Biochemist: The target is a ribosomal protein eL8/eL30/eS12/Gadd45 domain-containing protein from unclassified Candidatus Epulonipiscium.

Target sequence: MNKIYQLLSLSQKGRNLISGEFAAKQAVLDNKAFLVIVSKEASENTKKLFRDKCNYRNISIRIWGESSLLGKCLGKDYRVVIALTNEKLATKILSMIDEHEPIPGQSLIEK

Starting nanobody, numbered sequentially: QVQLVETGGGLVQPGGSLRLSCTASGYNFSLSYMNWVRQAPGKGLEWLSGINLDGTKPYYVDSVKGRFTISRDNAKNTLYLQMNSLQPDDTAVYFCAAAQILTDPSGVKIYWGQGTQVTVSS

Folding the sequences together gives this model.
Amino acid sequence: MNKIYQLLSLSQKGRNLISGEFAAKQAVLDNKAFLVIVSKEASENTKKLFRDKCNYRNISIRIWGESSLLGKCLGKDYRVVIALTNEKLATKILSMIDEHEPIPGQSLIEK
Amino acid sequence: QVQLVETGGGLVQPGGSLRLSCTASGYNFSLSYMNWVRQAPGKGLEWLSGINLDGTKPYYVDSVKGRFTISRDNAKNTLYLQMNSLQPDDTAVYFCAAAQILTDPSGVKIYWGQGTQVTVSS
Repeated sequence: MNKIYQLLSLSQKGRNLISGEFAAKQAVLDNKAFLVIVSKEASENTKKLFRDKCNYRNISIRIWGESSLLGKCLGKDYRVVIALTNEKLATKILSMIDEHEPIPGQSLIEK
Repeated sequence: QVQLVETGGGLVQPGGSLRLSCTASGYNFSLSYMNWVRQAPGKGLEWLSGINLDGTKPYYVDSVKGRFTISRDNAKNTLYLQMNSLQPDDTAVYFCAAAQILTDPSGVKIYWGQGTQVTVSS
């Protein structure tokens, strides 16, 4: 199993994670979220909703993972949206999601 | 109000060393990618080095690789640049810059420090 899914399962057990579209949206609006993960299989409307709300509140968001695997690691059938509510766990998970990206910000700085 | 403040600049002889610091406030430092950028007199901005969120992956432009070391301490909200073997063409204003990537690619926010002067001269 991918190590990111294992960390998500651990975050759930430690009560450092809120899942489900409605509950995750409330966590964002309440400024409890440090990282939001939206499944790749989420509708474009769901992706846009969470991108917009997270951008407004300076919360990092990533489109990542499969709904079935996100559900399975949390003891659910499916999960489309997850909010991480612990900063250290969010930082670790986010760094693992971004592991293969180019150096962020370099091209924006070189102008 | 986001604030990045650089310290540690100054006058140093060729071959010398300096350690720059950048202290951040007003946002979640551990959730931003950090960078060092310099501007030599009359020149444009030059990206030098970057570091990922937890400090485990540093990146360097070839011209400073082996001489400069980037690091971060998320508990202290501080970014560092250790500069060794300094030469006159390293003379510049050195800036720290934070890149907060909220959504890829349209949700990027860039924050800049005020800069600290480094002068390498005999």

Structural biologist: All structures and binding effects here are computed rather than measured.

Biochemist: The first trial changes binder Asn28 to His in CDR1 and Lys57 to Arg in CDR2. What happens?

Structural biologist: It scores above the start, so both edits are kept. His28 retains the contact with target Phe34 and also reaches Glu87. Arg57 keeps the hydrogen bond to the backbone of target Glu99, while packing replaces the salt bridge. Either edit could account for the gain.

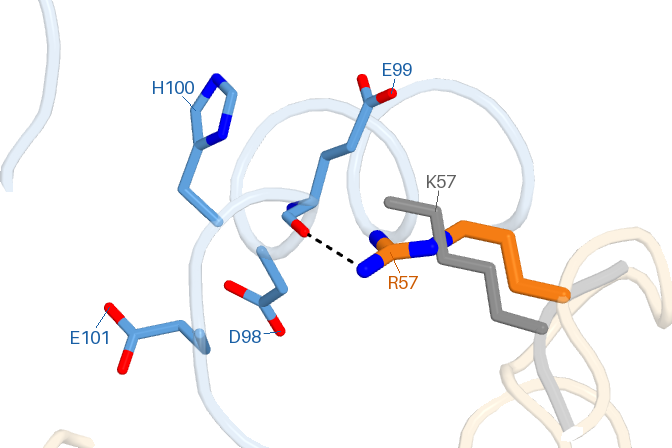
Lys57 to Arg near target Asp98, Glu99 and Glu101, with the old side chain gray, the new one orange and target residues blue. Here and below, any dashes link polar atoms that lie close in one sampled model; the text counts only contacts that most of the models share.

Biochemist: What about Ala99 to Leu and Thr103 to Phe, both in CDR3?

Structural biologist: Predicted affinity rises, and both carry forward. Ala99 only grazes target Leu108, whereas the longer leucine lies against Leu108 and Ile109, plausibly a better hydrophobic match. Phe103 keeps threonine's contact with target Arg51 but loses Ile61. Their contributions can't be separated.

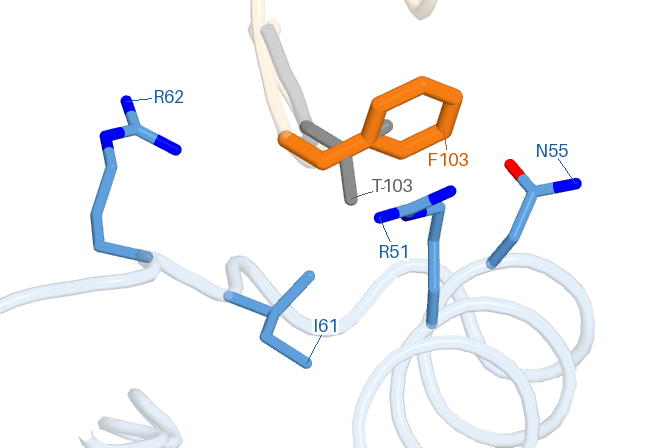
Thr103 to Phe, with target Arg51, Asn55, Ile61 and Arg62.

Biochemist: And Asn35 to Asp in CDR1, with Ile51 to Leu in CDR2?

Structural biologist: That scores far below the best design so far and is dropped. Asn35 packs against target Ile109, while Ile51 has no consistent contact. The variant can't be placed reliably on the target, so its contacts are unknown.

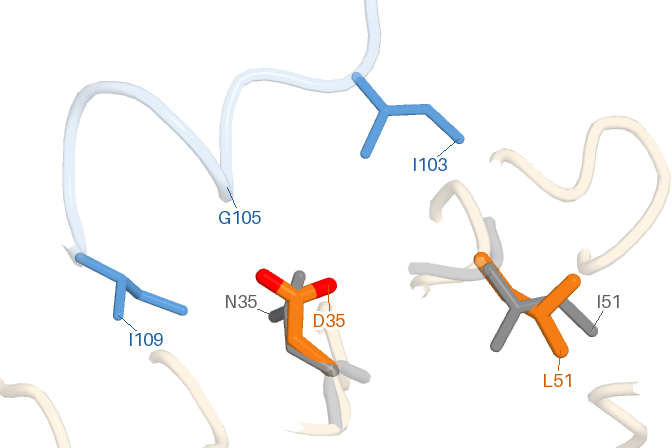
Asn35 to Asp and Ile51 to Leu, overlaid on the earlier design's pose, with target Ile103, Gly105 and Ile109.

Biochemist: Suppose Asn35 to Asp comes with Val108 to Ile in CDR3?

Structural biologist: Predicted affinity falls steeply, and neither edit stays. Val108 rests against target Leu108 beforehand, but the variant's placement is again uncertain. Both trials share Asp35, suggesting that a charge beside hydrophobic target Ile109 is costly, though that edit is never tested alone.

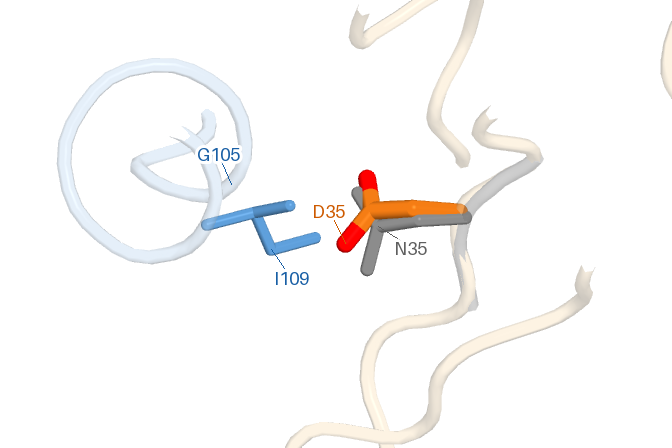
Asn35 to Asp, overlaid on the earlier design's pose, with target Gly105 and Ile109.

Biochemist: How do Gln100 to Asn and Pro105 to Trp fare in CDR3?

Structural biologist: The pair is predicted to destabilize the complex and is set aside. Gln100 hydrogen-bonds to the backbone of target Asn58, which the shorter asparagine apparently can't reach. Trp105 trades proline's faint contact with target Leu108 for packing on Pro104, and binder Leu99 shifts from target Ile109 to Pro104.

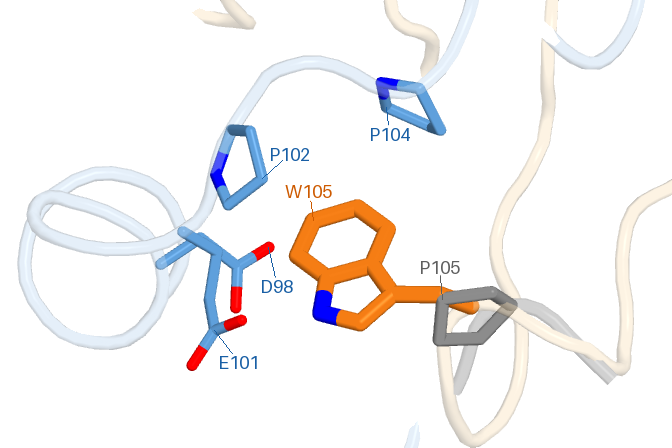
Pro105 to Trp, with target Asp98, Glu101, Pro102 and Pro104.

Biochemist: What follows from Asn52 to Asp in CDR2 and Lys109 to Phe in CDR3?

Structural biologist: A large fall in predicted affinity, so both are discarded. Asp52 brushes target Ser95, where asparagine has no regular contact, and Phe109 loses lysine's packing against target Asn58. Binder His28 and Leu99 also lose target Glu87 and Ile109, respectively, so the cost may be spread out.

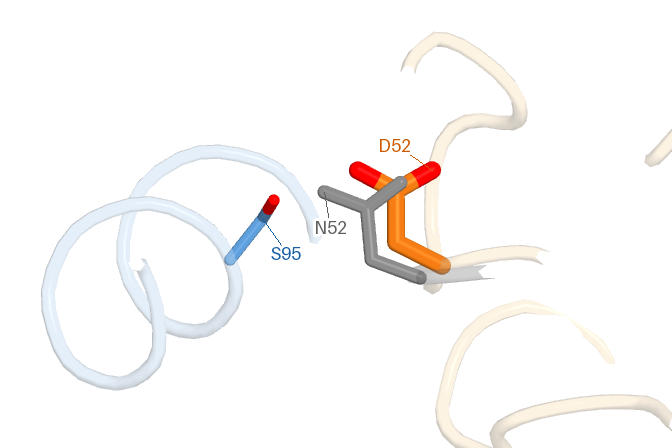
Asn52 to Asp beside target Ser95.

Biochemist: Next, Ile51 to Phe with Leu99 to Met?

Structural biologist: This scores far below the best design so far, which stands. Ile51 has no stable target contact, while Leu99 meets target Leu108 and Ile109. Phenylalanine might crowd the nanobody's core, or methionine fit less snugly, but there is no trustworthy pose to judge from.

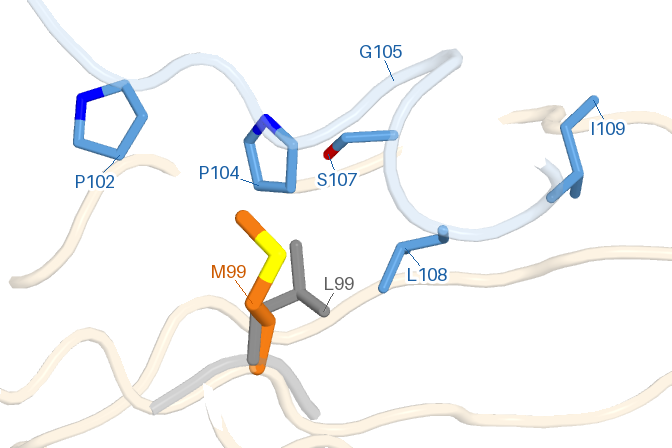
Leu99 to Met, with target Pro104, Leu108 and Ile109.

Biochemist: What of Pro58 to Ile in CDR2 and Asp104 to Thr in CDR3?

Structural biologist: Together they are predicted to stabilize the complex, and both are kept. Neither old residue engages the target consistently, nor does Thr104, and Ile58 only skims target Ile103. Binder Leu53 swaps target Ser95 for Thr91, and binder Leu102 gains target Ile59, so the benefit may come indirectly through loop shape.

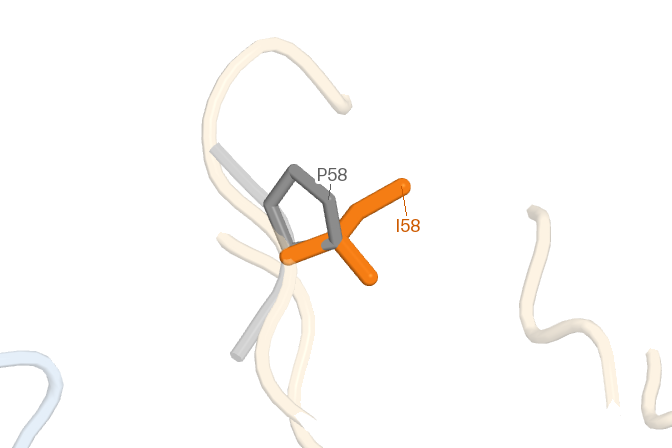
Pro58 to Ile, with no target residue close enough to draw.

Biochemist: And His28 to Thr with Phe103 to Leu?

Structural biologist: Predicted affinity is essentially unchanged, and the edits aren't adopted. Thr28 meets target Phe34 and Glu87 as histidine does. Phe103 by now touches target Arg51, Asn55 and Ile61, and leucine keeps all but Asn55. Such similar packing fits the tie.

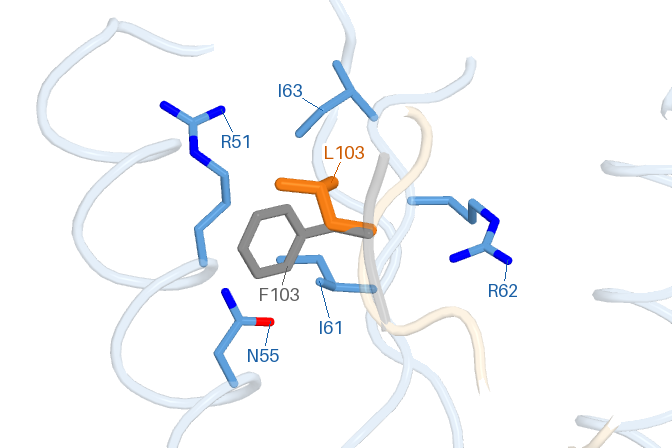
Phe103 to Leu, with target Arg51, Asn55 and Ile61.

Biochemist: How about Ile51 to Val, plus Tyr111 to Lys in CDR3?

Structural biologist: They are predicted to destabilize the complex greatly, so neither is retained. Valine loses a marginal contact with target Ile103, and position 111 has no steady partner either way. The contacts hardly explain so large a drop; these residues may support the nanobody's own structure.

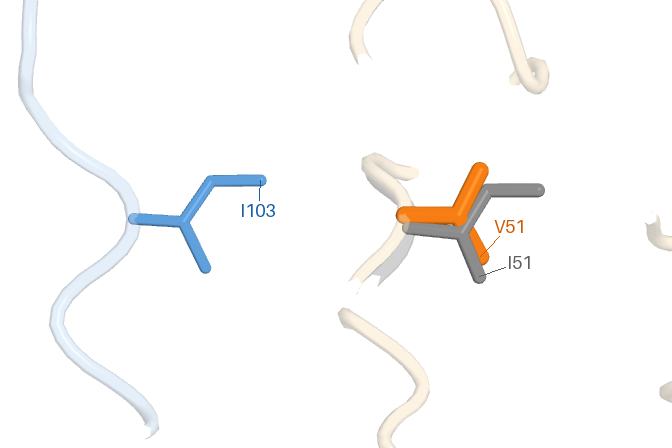
Ile51 to Val near target Ile103.

Biochemist: What if His28 to Thr is paired with Ile58 to Thr?

Structural biologist: It scores below the best design so far and is left behind. Thr28 preserves the packing with target Phe34 and Glu87, but Thr58 loses the light touch on target Ile103. Neighboring binder Arg57 also loses a hydrogen bond to the backbone of target Glu101, perhaps reflecting a shift in CDR2.

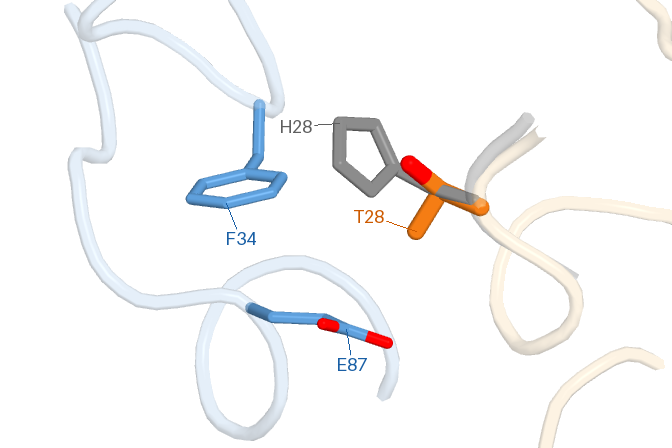
His28 to Thr, with target Phe34 and Glu87.

Biochemist: Back in CDR3, what do Gln100 to Phe and Leu102 to Phe do?

Structural biologist: Predicted affinity falls sharply, and both are rejected. Phe100 covers target Asn58, Ile59 and Ser60, where glutamine now only grazes Asn58. Phe102 keeps the backbone bonds to target Ile61 and Arg62 but loses leucine's packing with Asn58 and Ile59. Binder Asp54 also loses its salt bridge to target Lys92. The rings may be too bulky for this largely polar stretch.

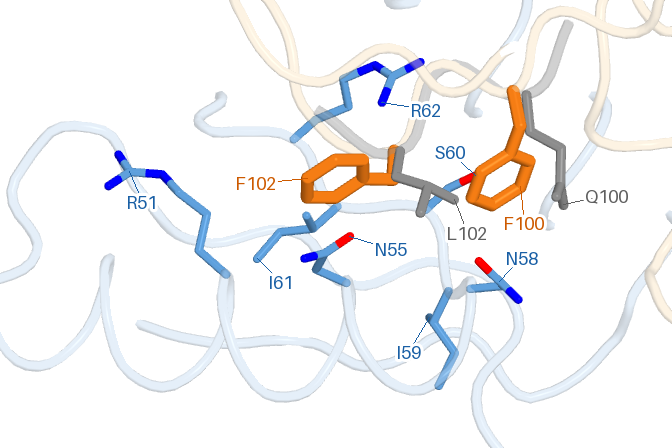
Gln100 to Phe and Leu102 to Phe, with target Asn55 and Asn58 through Arg62.

Biochemist: And His28 to Thr alongside Gly107 to His in CDR3?

Structural biologist: That scores above the best design so far, and both carry forward. Thr28 still meets target Phe34 and Glu87, and position 107 has no persistent contact before or after. However, binder Gln100 gains a hydrogen bond to target Ser60, while binder Phe103 gains a backbone bond to target Arg62 and packing with Ile63, though it loses Asn55. Replacing flexible glycine may settle CDR3, but neither edit is isolated.

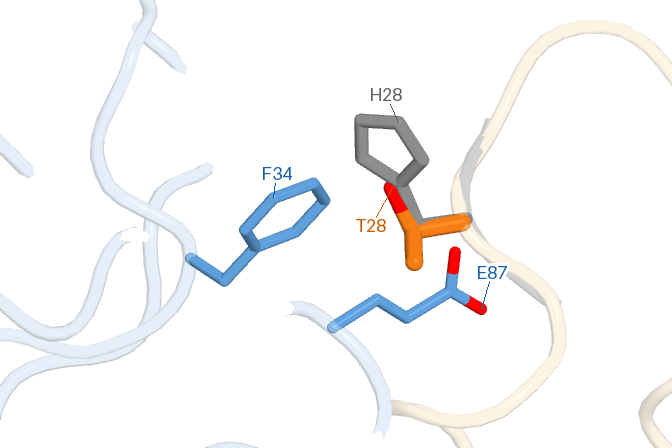
His28 to Thr beside target Phe34 and Glu87.

Biochemist: What about Ala97 to Asp, at the base of CDR3, with Phe103 to Leu?

Structural biologist: Predicted affinity falls a long way, so both are dropped. Asp97 loses alanine's contact with target Leu108. Leu103 keeps target Arg51 and Ile61 but loses Ile63 and the backbone bond to Arg62. Since Leu103 is tolerated in an earlier pairing, the charge at a hydrophobic site is the likelier cause.

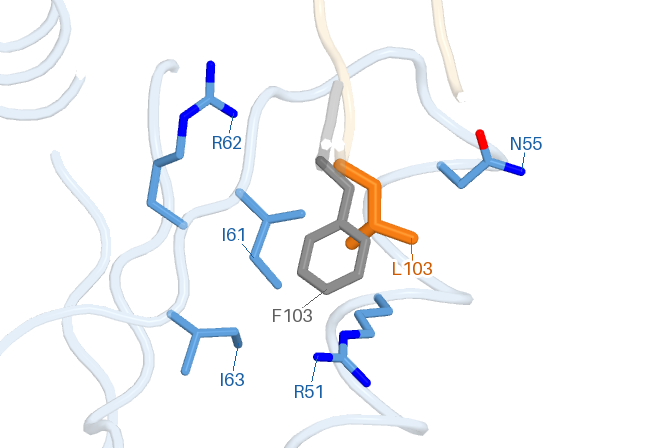
Phe103 to Leu, with target Arg51, Ile61, Arg62 and Ile63.

Biochemist: How does Leu102 to His with Lys109 to Ser compare?

Structural biologist: It scores far below the best design so far and isn't kept. His102 retains the backbone bonds and adds a hydrogen bond to target Asn58, but the short Ser109 scarcely reaches that residue, which lysine packs against. Binder Val37 and Ala97 also lose target Leu108. The lost packing may outweigh the new bond.

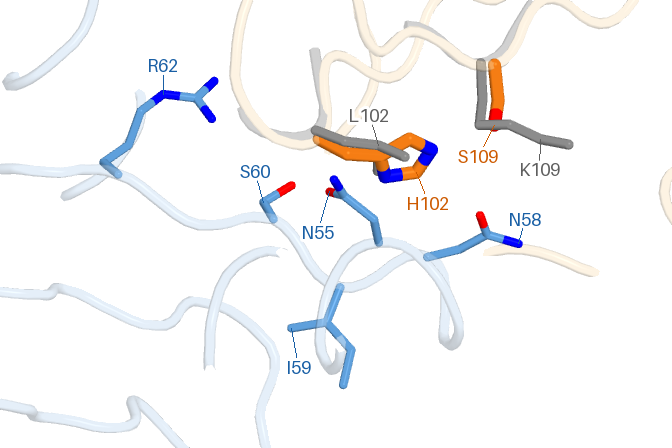
Leu102 to His and Lys109 to Ser, with target Asn55, Asn58 and Arg62.

Biochemist: And Ile58 to Thr with Thr104 to Ser?

Structural biologist: These are predicted to destabilize the complex strongly, and neither stays. Thr58 again loses the glancing contact with target Ile103, while position 104 remains without a regular partner. Binder framework residue Trp47 loses target Ile103 and Ile109. Both trials containing Thr58 lose ground, which suggests that isoleucine suits this position better.

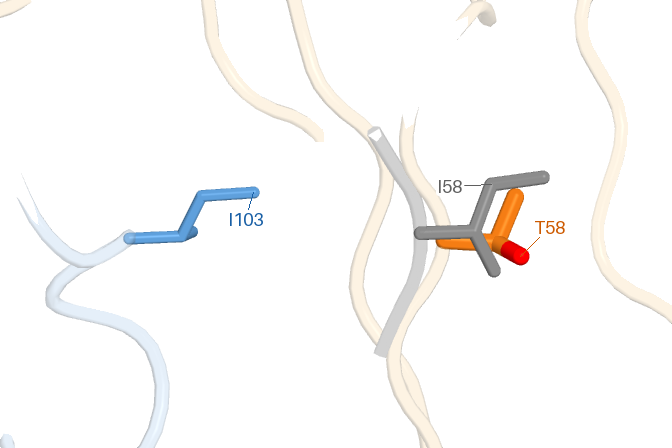
Ile58 to Thr near target Ile103.

Biochemist: Which design comes out best overall?

Structural biologist: The one from the thirteenth trial, which scores far above the start and has a confidently predicted interface. Its net edits are Asn28 to Thr, Lys57 to Arg, Pro58 to Ile, Ala99 to Leu, Thr103 to Phe, Asp104 to Thr and Gly107 to His.

Its sequence is: QVQLVETGGGLVQPGGSLRLSCTASGYTFSLSYMNWVRQAPGKGLEWLSGINLDGTRIYYVDSVKGRFTISRDNAKNTLYLQMNSLQPDDTAVYFCAALQILFTPSHVKIYWGQGTQVTVSS

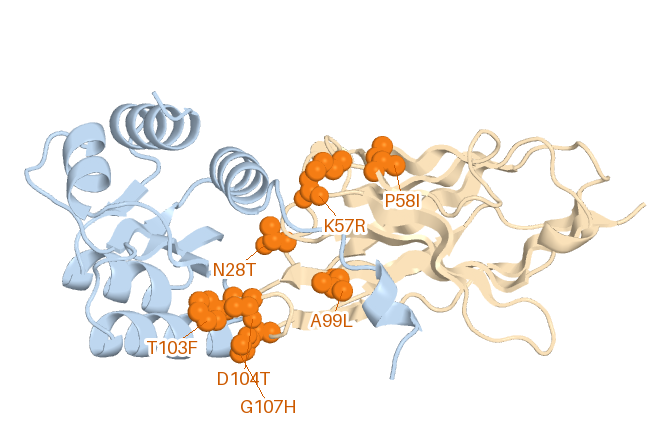
The final complex, with the target pale blue, the binder pale orange and side chains that differ from the start as orange spheres.

Biochemist: So what does this target want from a binder?

Structural biologist: The predictions favor hydrophobic cover for target Ile103, Pro104, Leu108 and Ile109, supplied by binder Tyr33, Ala97, Leu99 and framework residues such as Trp47. They also favor backbone pairing between binder residues 101 to 103 and the target strand at Ile61 and Arg62. There the binder does best with hydrophobic Leu102 and Phe103, and with long, polar Gln100 and Lys109 reaching target Asn58.

Elsewhere, binder Thr28 or His28 meets target Phe34 and Glu87, while binder Arg57, next to hydrophobic Ile58, bonds to the target backbone around Glu99.

The predictions disfavor variants with aspartate at binder positions 35 or 97, phenylalanine at both 100 and 102, threonine at 58, or replacements for Ile51 or Lys109. Because every trial pairs edits, these preferences for single positions remain inferences.